Biochemist: Which surface of the target, an N-acetyltransferase from Planococcaceae, does this 91-residue minibinder cover?

The target sequence is: MQEQQELIIRPYEETDFPAIHQLNEQEGWSNLVAKHQQTKAAWQGSNLAVVAEQDGQLVGCLRALTDGAVTLYICELIIEKSRRGTGIGGKLMQYVHDLYPETRMELLASTTSKSYYEAKKFRAFYGFRKTYEE

The starting binder is: GKKKRVSLGKVEGREVYIIYDPEELTSSVYIRMKGGEVLKFNVLKELEYLKNIVIRYMSEEAYKEIIKKILKALKKENKELYELFKEVLNQ

Predicted complex (target, then binder):
């Protein structure tokens, strides 16, 4: 008899952060890795954070900010490379949106991720970014 | 600790179960979704998430049924977790 591997989706816990850090290293997000303490603080400071795990290993994570009424902004969505294209990202996004269904779910897509979000019926809109030094 | 799994049967067509650890005094409820994934909620810390998700996908009646089933299971399985869960429900 062969056991099926279950995908578990659950709220983030502080003990998950080392695994999230490893996932960022695998993705080559060197800025996030170099700012380890700032990234940890971002996860602690976000009021909506969820992870996906399988066989006791973290295979995806989503960090978001929401006011609970109007805006749900996805700050990070990272899926372990070998698990992409299996629907995990959509399940994480659906989970957080189900918690706050009245909100608009918004994010900043990369050039390479734009088509993924368009296929999921996200509407493009204008965004502007300004750092302190600009 | 030595974790135990207890089936709560199906609620509105979805498999529900708990896993608890009598040494760590922790318990989580698990709900299998129609897409195959399982949602996990710590019953002592994450009841608001559980409530919101269950009401969204099922009903307020399903949430109350899940709570009753968790209470019944913990009362049989572990008195200390049962009392802790009752305290959380009264908050």
């Amino acid at each position: 008899m062969q056991e099926q591997q279950e995908l578990i989706i659950r709220p983030y816990e502080e003990t998950d952060f080392p695994a999230i850090h490893q996932l960022n290293e695998q993705e080559g997000w060197s800025n996030l890795v170099a700012k380890h303490q700032q990234t940890k603080a971002a996860w602690q400071g976000s009021n909506l954070a969820v992870v996906a795990e399988q066989d006791g290993q973290l295979v995806g994570c989503l960090r978001a900010l929401t006011d609970g009424a109007v805006t749900l902004y996805i700050c990070e969505l990272i899926i372990e490379k070998s698990r992409r294209g299996t629907g995990i990202g959509g399940k994480l996004m659906q989970y957080v949106h189900d918690l706050y269904p009245e909100t608009r779910m918004e994010l900043l897509a990369s050039t390479t991720s734009k088509s993924y979000y368009e296929a999921k019926k996200f509407r493009a809109f204008y965004g502007f970014r300004k750092t302190y030094e600009e | 600790g030595k974790k135990k799994r207890v089936s709560l049967g199906k609620v509105e067509g979805r498999e529900v179960y708990i896993i608890y650890d009598p040494e760590e005094l922790t318990s989580s409820v698990y709900i299998r979704m129609k897409g195959g994934e399982v949602l996990k909620f710590n019953v002592l810390k994450e009841l608001e998430y559980l409530k919101n998700i269950v009401i969204r996908y099922m009903s307020e009646e399903a949430y109350k049924e899940i709570i009753k089933k968790i209470l019944k299971a913990l009362k049989k399985e572990n008195k200390e977790l049962y009392e802790l869960f009752k305290e959380v429900l009264n908050q």

Structural biologist: It covers a strand edge and a neighbouring helix. The binder's fourth strand pairs with the backbone of target Leu7 and Ile9, while its first helix lies against target Pro11, Tyr95, Asp98 and Leu99. All the structures and binding effects here are computed, not measured. Each variant is made from the current lead, initially the starting binder, and compared with it.

Biochemist: What does L39M do in the binder's fourth strand?

Structural biologist: Computed binding goes down. Binder Leu39 rests against target Ile9 and Tyr95, whereas methionine keeps only Tyr95. Branched leucine probably fills the space between the target's strand and helix better.

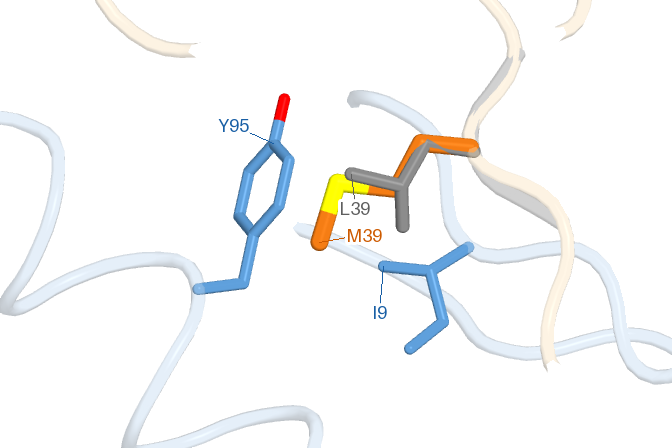
L39M beside target Ile9 and Tyr95, with the old side chain gray, the new one orange and target residues blue. In every panel, a dashed line is a polar contact in that particular model; the discussion ignores those that don't recur across predictions.

Biochemist: And F41V, further along that strand?

Structural biologist: It is strongly disfavored by the calculation. Binder Phe41 meets target Tyr95, but valine makes no lasting contact, and binder Tyr49 also loses target Leu99. The large ring may support the surrounding hydrophobic packing.

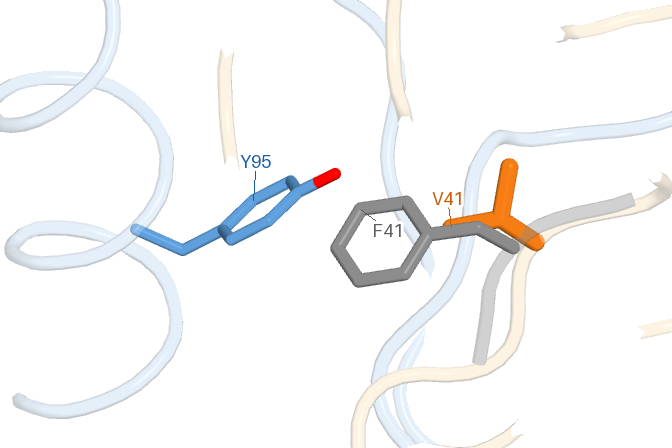
F41V with target Tyr95.

Biochemist: What about I53L, in the binder's first helix?

Structural biologist: Predicted affinity increases, making this the current lead. Leucine touches the same target residues as isoleucine, Tyr95, Asp98 and Leu99, while binder Arg56 gains a hydrogen bond to the Asp98 backbone. Leucine generally suits helices better, and its shape may fit this patch more comfortably.

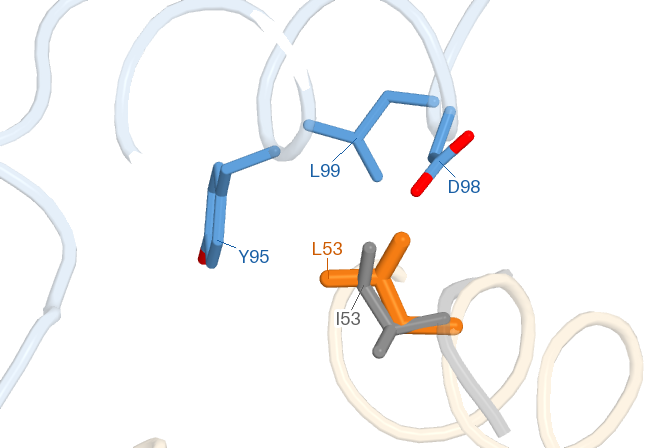
I53L with target Tyr95, Asp98 and Leu99.

Biochemist: How does Y57R fare, a turn along the helix?

Structural biologist: It is more likely to bind, by the model, and joins I53L in the current lead. Tyrosine's hydrogen bond to target Asp98 becomes a salt bridge, and that charge pairing plausibly explains the gain. Elsewhere, binder Tyr17 regains a hydrogen bond to target Glu6, and binder Arg56 loses its bond to the Asp98 backbone.

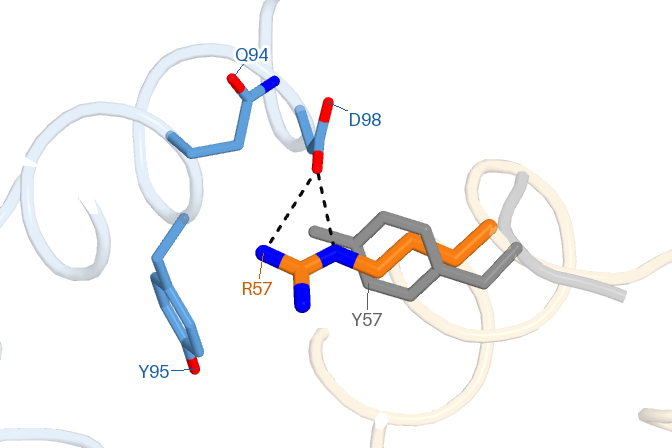
Y57R with target Gln94, Tyr95 and Asp98.

Biochemist: Back on the fourth strand, what happens with K40Y?

Structural biologist: Predicted affinity decreases sharply. Binder Lys40 lies along target Ile8 and Arg10, despite sharing the arginine's charge. Tyrosine removes that repulsion and keeps both the Arg10 contact and the backbone pairing with target Ile9, but loses Ile8. That packing may matter more than the charge mismatch.

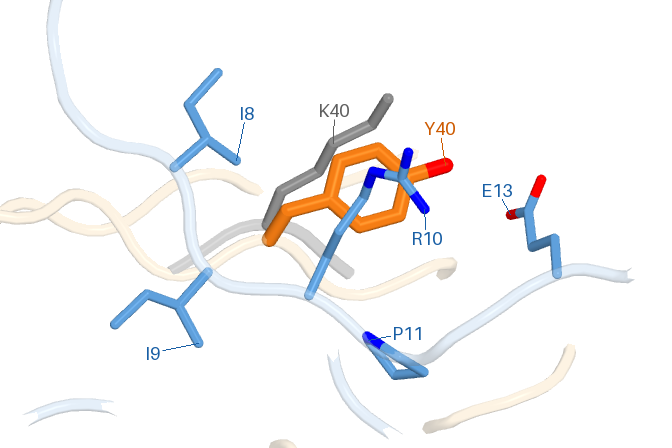
K40Y with target Ile8, Ile9 and Arg10.

Biochemist: And G35W/E37Y/K40F, in that strand and the loop before it?

Structural biologist: The combination is predicted to be severely damaging. In the current lead, Gly35 grazes target Lys91, Glu37 meets target Leu7, Ile9 and Lys91, and Lys40 lines the target strand. The variant cannot be placed reliably, so its contacts are unknown. The added rings may crowd this edge, but no single swap can be blamed.

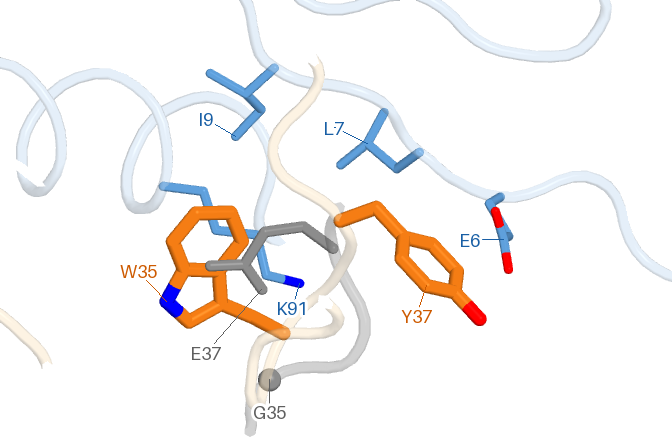
E37Y and G35W, laid onto the earlier design's pose, with target Glu6, Leu7, Ile9 and Lys91.

Biochemist: What comes of R32N/E46R/R57K, spanning the third strand and first helix?

Structural biologist: Computed binding goes down steeply. Binder Asn32 cannot replace arginine's salt bridge to target Glu6, and Arg46 gives up glutamate's contact with target Pro11, although Lys57 still pairs with target Asp98. Nearby contacts rearrange, with binder Gly36 gaining a backbone bond to target Leu7 and binder Tyr49 leaving target Tyr95. Several of these losses could contribute.

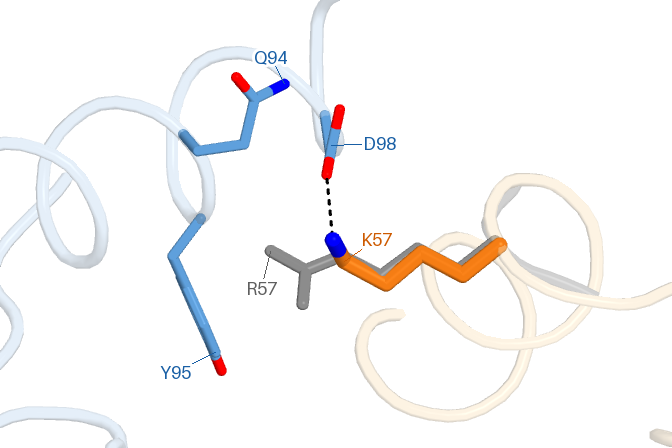
R57K with target Gln94, Tyr95 and Asp98.

Biochemist: What about R56T alone, in the first helix?

Structural biologist: It is predicted to be tolerated, with about the same binding, so the current lead keeps Arg56. Threonine preserves the contacts with target Asp98 and Pro101 and adds a hydrogen bond to the Asp98 backbone. A positive charge seems dispensable here.

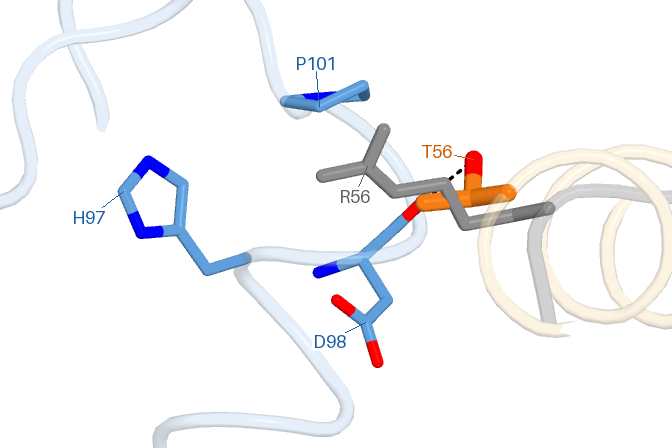
R56T with target His97, Asp98 and Pro101.

Biochemist: How does E37D/R56W/R57H do, across the fourth strand and first helix?

Structural biologist: By the model, it is less likely to bind. The shorter binder Asp37 forms a salt bridge with target Lys91 but loses Ile9. Binder Trp56 keeps its predecessor's packing and adds a hydrogen bond to target Asp98, while His57 offers Asp98 a hydrogen bond in place of a salt bridge. The losses apparently outweigh the gains, though their shares are unclear.

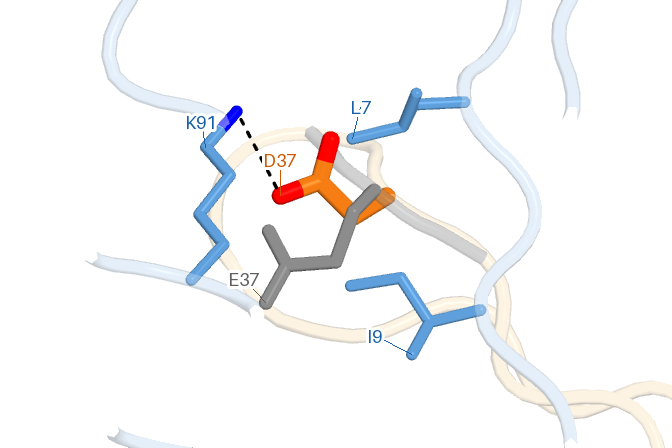
E37D with target Leu7, Ile9 and Lys91.

Biochemist: And Y17H/V38Y/R57K, in the second strand, fourth strand and first helix?

Structural biologist: The calculation disfavors it heavily. Binder Tyr38 retains valine's backbone pairing, and Lys57 retains the salt bridge to target Asp98. However, target Glu6 loses both its hydrogen bond from binder position 17 and its salt bridge with binder Arg32, and binder Tyr49 leaves target Tyr95 and Leu99. The cost may therefore be spread across the interface.

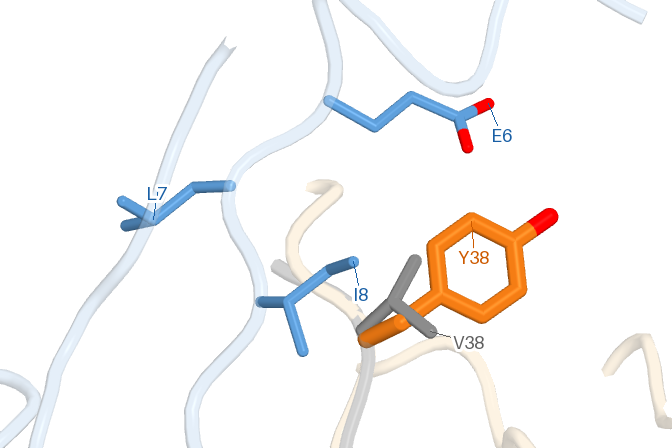
V38Y with target Glu6, Leu7 and Ile8.

Biochemist: What does V29A/E46D/N52R do, in the third strand and first helix?

Structural biologist: Computed binding goes up, and all three swaps enter the current lead. Binder Asn52 only brushes target Leu99, whereas arginine bonds to its backbone and lies against Leu99 and Tyr100. Binder Asp46 keeps target Pro11 without glutamate's close approach to the like-charged target Glu13. Binder Tyr49 gains a hydrogen bond to the backbone of target Asn47, and position 29 has no stable contact either way. The helix swaps are plausible contributors, but neither is isolated.

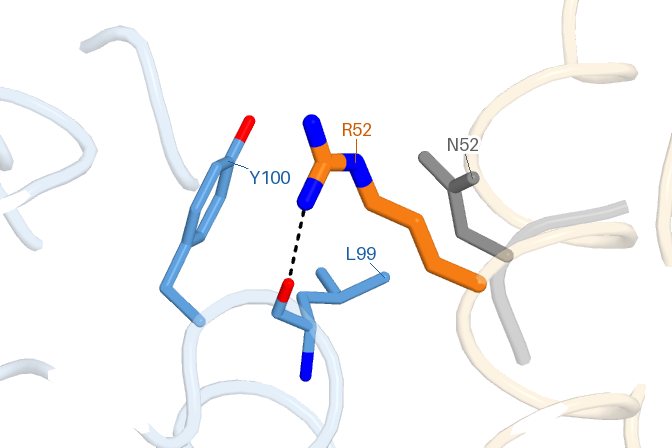
N52R with target Leu99 and Tyr100.

Biochemist: What about L53E in that helix?

Structural biologist: Predicted affinity decreases. Glutamate still reaches target Tyr95 and Leu99, but leucine's packing against target Asp98 gives way to a close pair of negative charges. Repulsion and the cost of partly burying a charge are likely reasons.

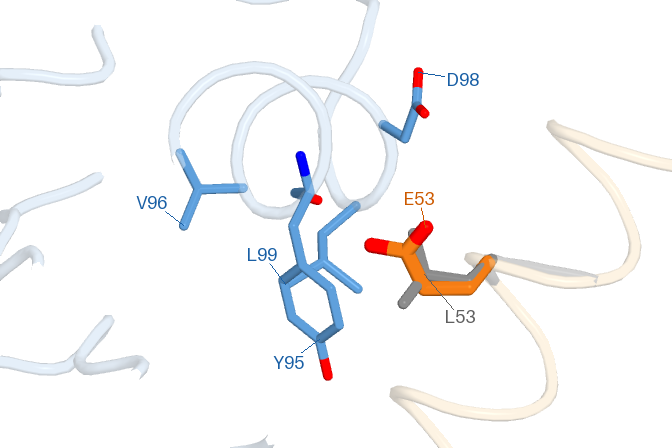
L53E with target Tyr95, Asp98 and Leu99.

Biochemist: And R52K, next door?

Structural biologist: Computed binding is essentially unchanged, and Arg52 stays. Lysine keeps touching target Leu99 but loses the backbone hydrogen bond and target Tyr100, while binder Leu39 picks up target Ile9. Arginine's extra contacts thus seem not to be essential.

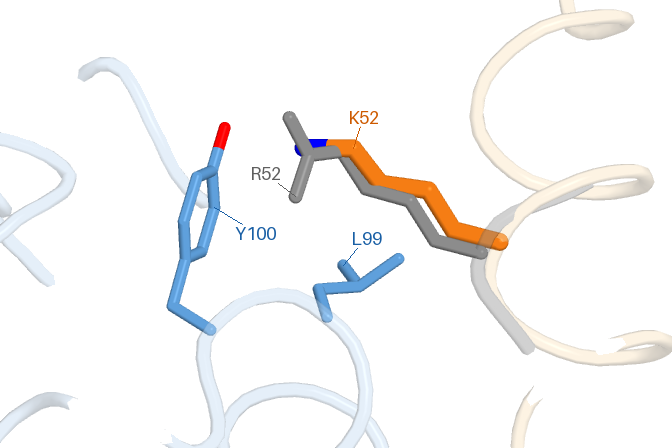
R52K with target Leu99 and Tyr100.

Biochemist: How does E12D fare, in a binder loop?

Structural biologist: It is neutral in the calculation and is not carried forward. Neither acid makes a persistent contact with the target, which fits the lack of effect.

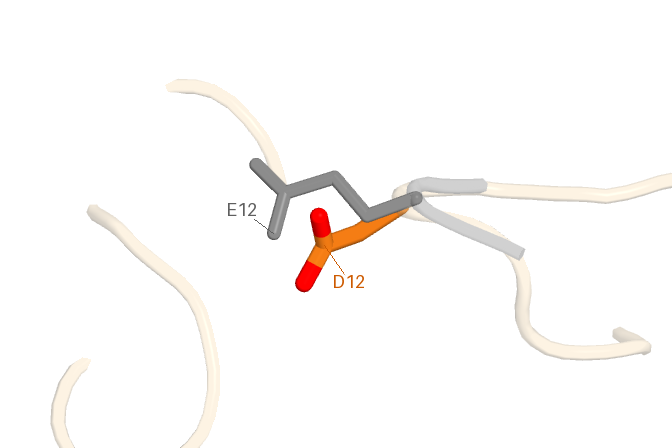
E12D, with no target residue near enough to draw.

Biochemist: What happens with D46F, in the first helix?

Structural biologist: The model makes it far less likely to bind. Aspartate sits against target Pro11, but phenylalanine finds no stable partner, and the binder shifts position. Binder Tyr49 loses target Pro11 and Asn47, and new contacts elsewhere apparently fail to compensate. The ring may be too bulky for the original arrangement.

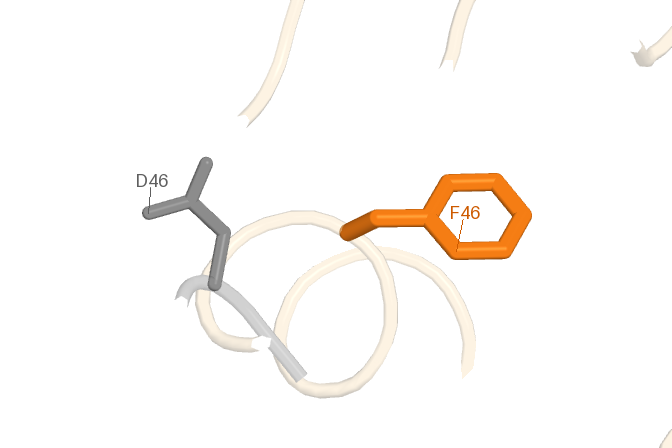
D46F, with the old binder laid onto the new pose and no target residue near enough to draw.

Biochemist: And L39M/F41I/R57D, in the fourth strand and first helix?

Structural biologist: This set is predicted to be damaging. Binder Met39 only skims target Ile9 and Tyr95, and Ile41 meets target Pro11 instead of brushing Tyr95. Binder Asp57 turns the salt bridge with target Asp98 into a meeting of like charges. That reversal probably hurts, though L39M is already disfavored alone in the starting binder.

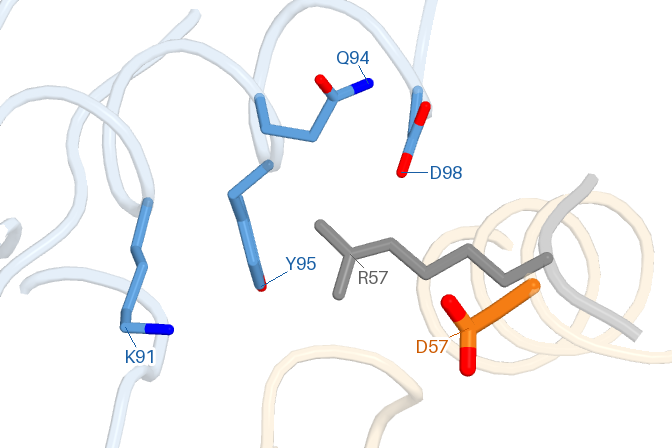
R57D with target Lys91, Gln94, Tyr95 and Asp98.

Biochemist: What about R14T/V38N/D46V, in the second strand, fourth strand and first helix?

Structural biologist: Predicted affinity decreases greatly. Binder position 14 stays clear of the target, Asn38 keeps the backbone pairing and hydrogen-bonds to target Glu6, and Val46 still touches target Pro11. Target Tyr95 loses binder Tyr49 but gains Phe41. These modest changes do not explain so large a drop.

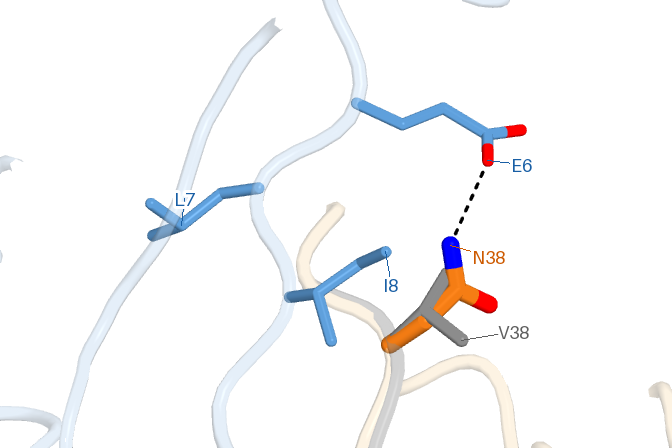
V38N with target Glu6, Leu7 and Ile8.

Biochemist: What does K45Q do, in the loop before the first helix?

Structural biologist: Computed binding holds about level, so Lys45 remains. Lysine makes only glancing contact with target Glu13 and glutamine has no steady partner, so there seems little to lose.

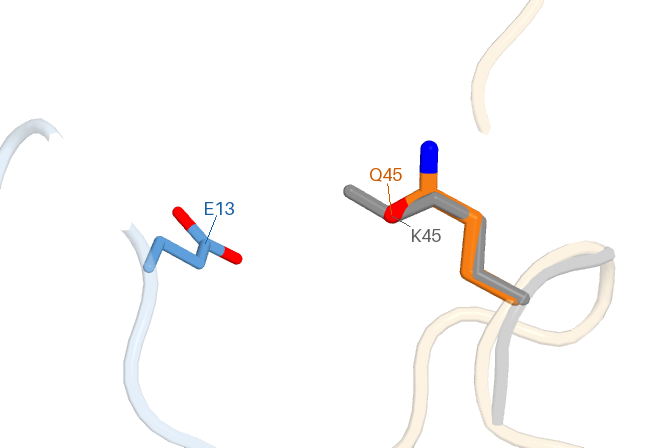
K45Q with target Glu13.

Biochemist: And L53K, within the helix?

Structural biologist: It is disfavored by the calculation, even though lysine keeps leucine's contacts with target Tyr95, Asp98 and Leu99 and adds a salt bridge to Asp98. Since glutamate also loses here, the position appears to prefer a hydrophobic side chain to either charge.

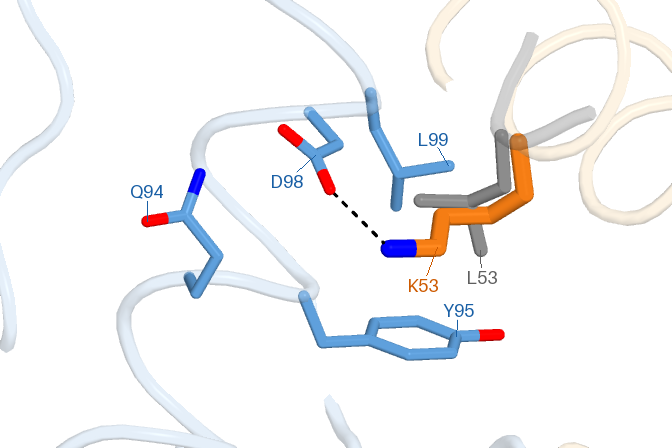
L53K with target Gln94, Tyr95, Asp98 and Leu99.

Biochemist: Which design comes out best overall?

Structural biologist: The one carrying V29A/E46D/N52R/I53L/Y57R. Its predicted binding is far better than the starting binder's, and its interface is modelled with confidence.

Its sequence is: GKKKRVSLGKVEGREVYIIYDPEELTSSAYIRMKGGEVLKFNVLKDLEYLKRLVIRRMSEEAYKEIIKKILKALKKENKELYELFKEVLNQ

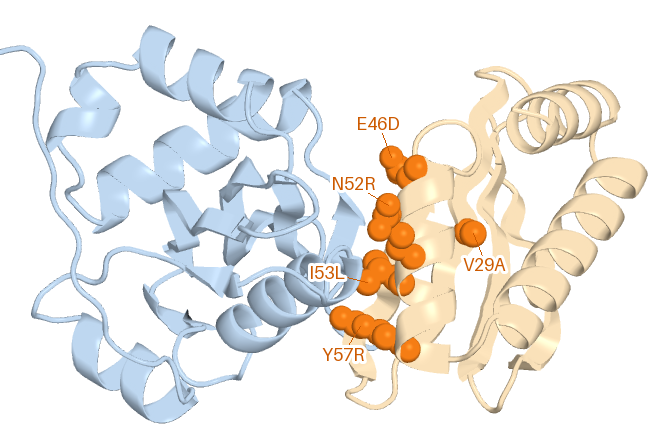
The whole final complex, with the target pale blue, the binder pale orange and side chains that differ from the start as orange spheres.

Biochemist: So what does this target want from a binder?

Structural biologist: The predictions favor a strand whose backbone, at binder Val38 and Lys40, pairs with target Leu7 and Ile9. Around it, they favor keeping binder Arg32 opposite target Glu6, Glu37 opposite target Lys91, and the hydrophobic Leu39 and Phe41 near target Tyr95.

On the binder helix, they favor leucine at 53 against target Tyr95 and Leu99, and arginine at 57 to pair with target Asp98, each supported by a single swap. Binder Tyr49 spreads its ring across target Pro11, Tyr95 and Leu99. A small Asp46 beside target Pro11 and arginine or lysine at 52 beside target Leu99 also suit the model, although their benefit appears only in combination. Position 56 accepts arginine or threonine.

The predictions argue against aromatic rings at binder positions 40 and 46, methionine at 39, shrinking 41 to valine, and either charge at 53, even when that charge brings a new salt bridge.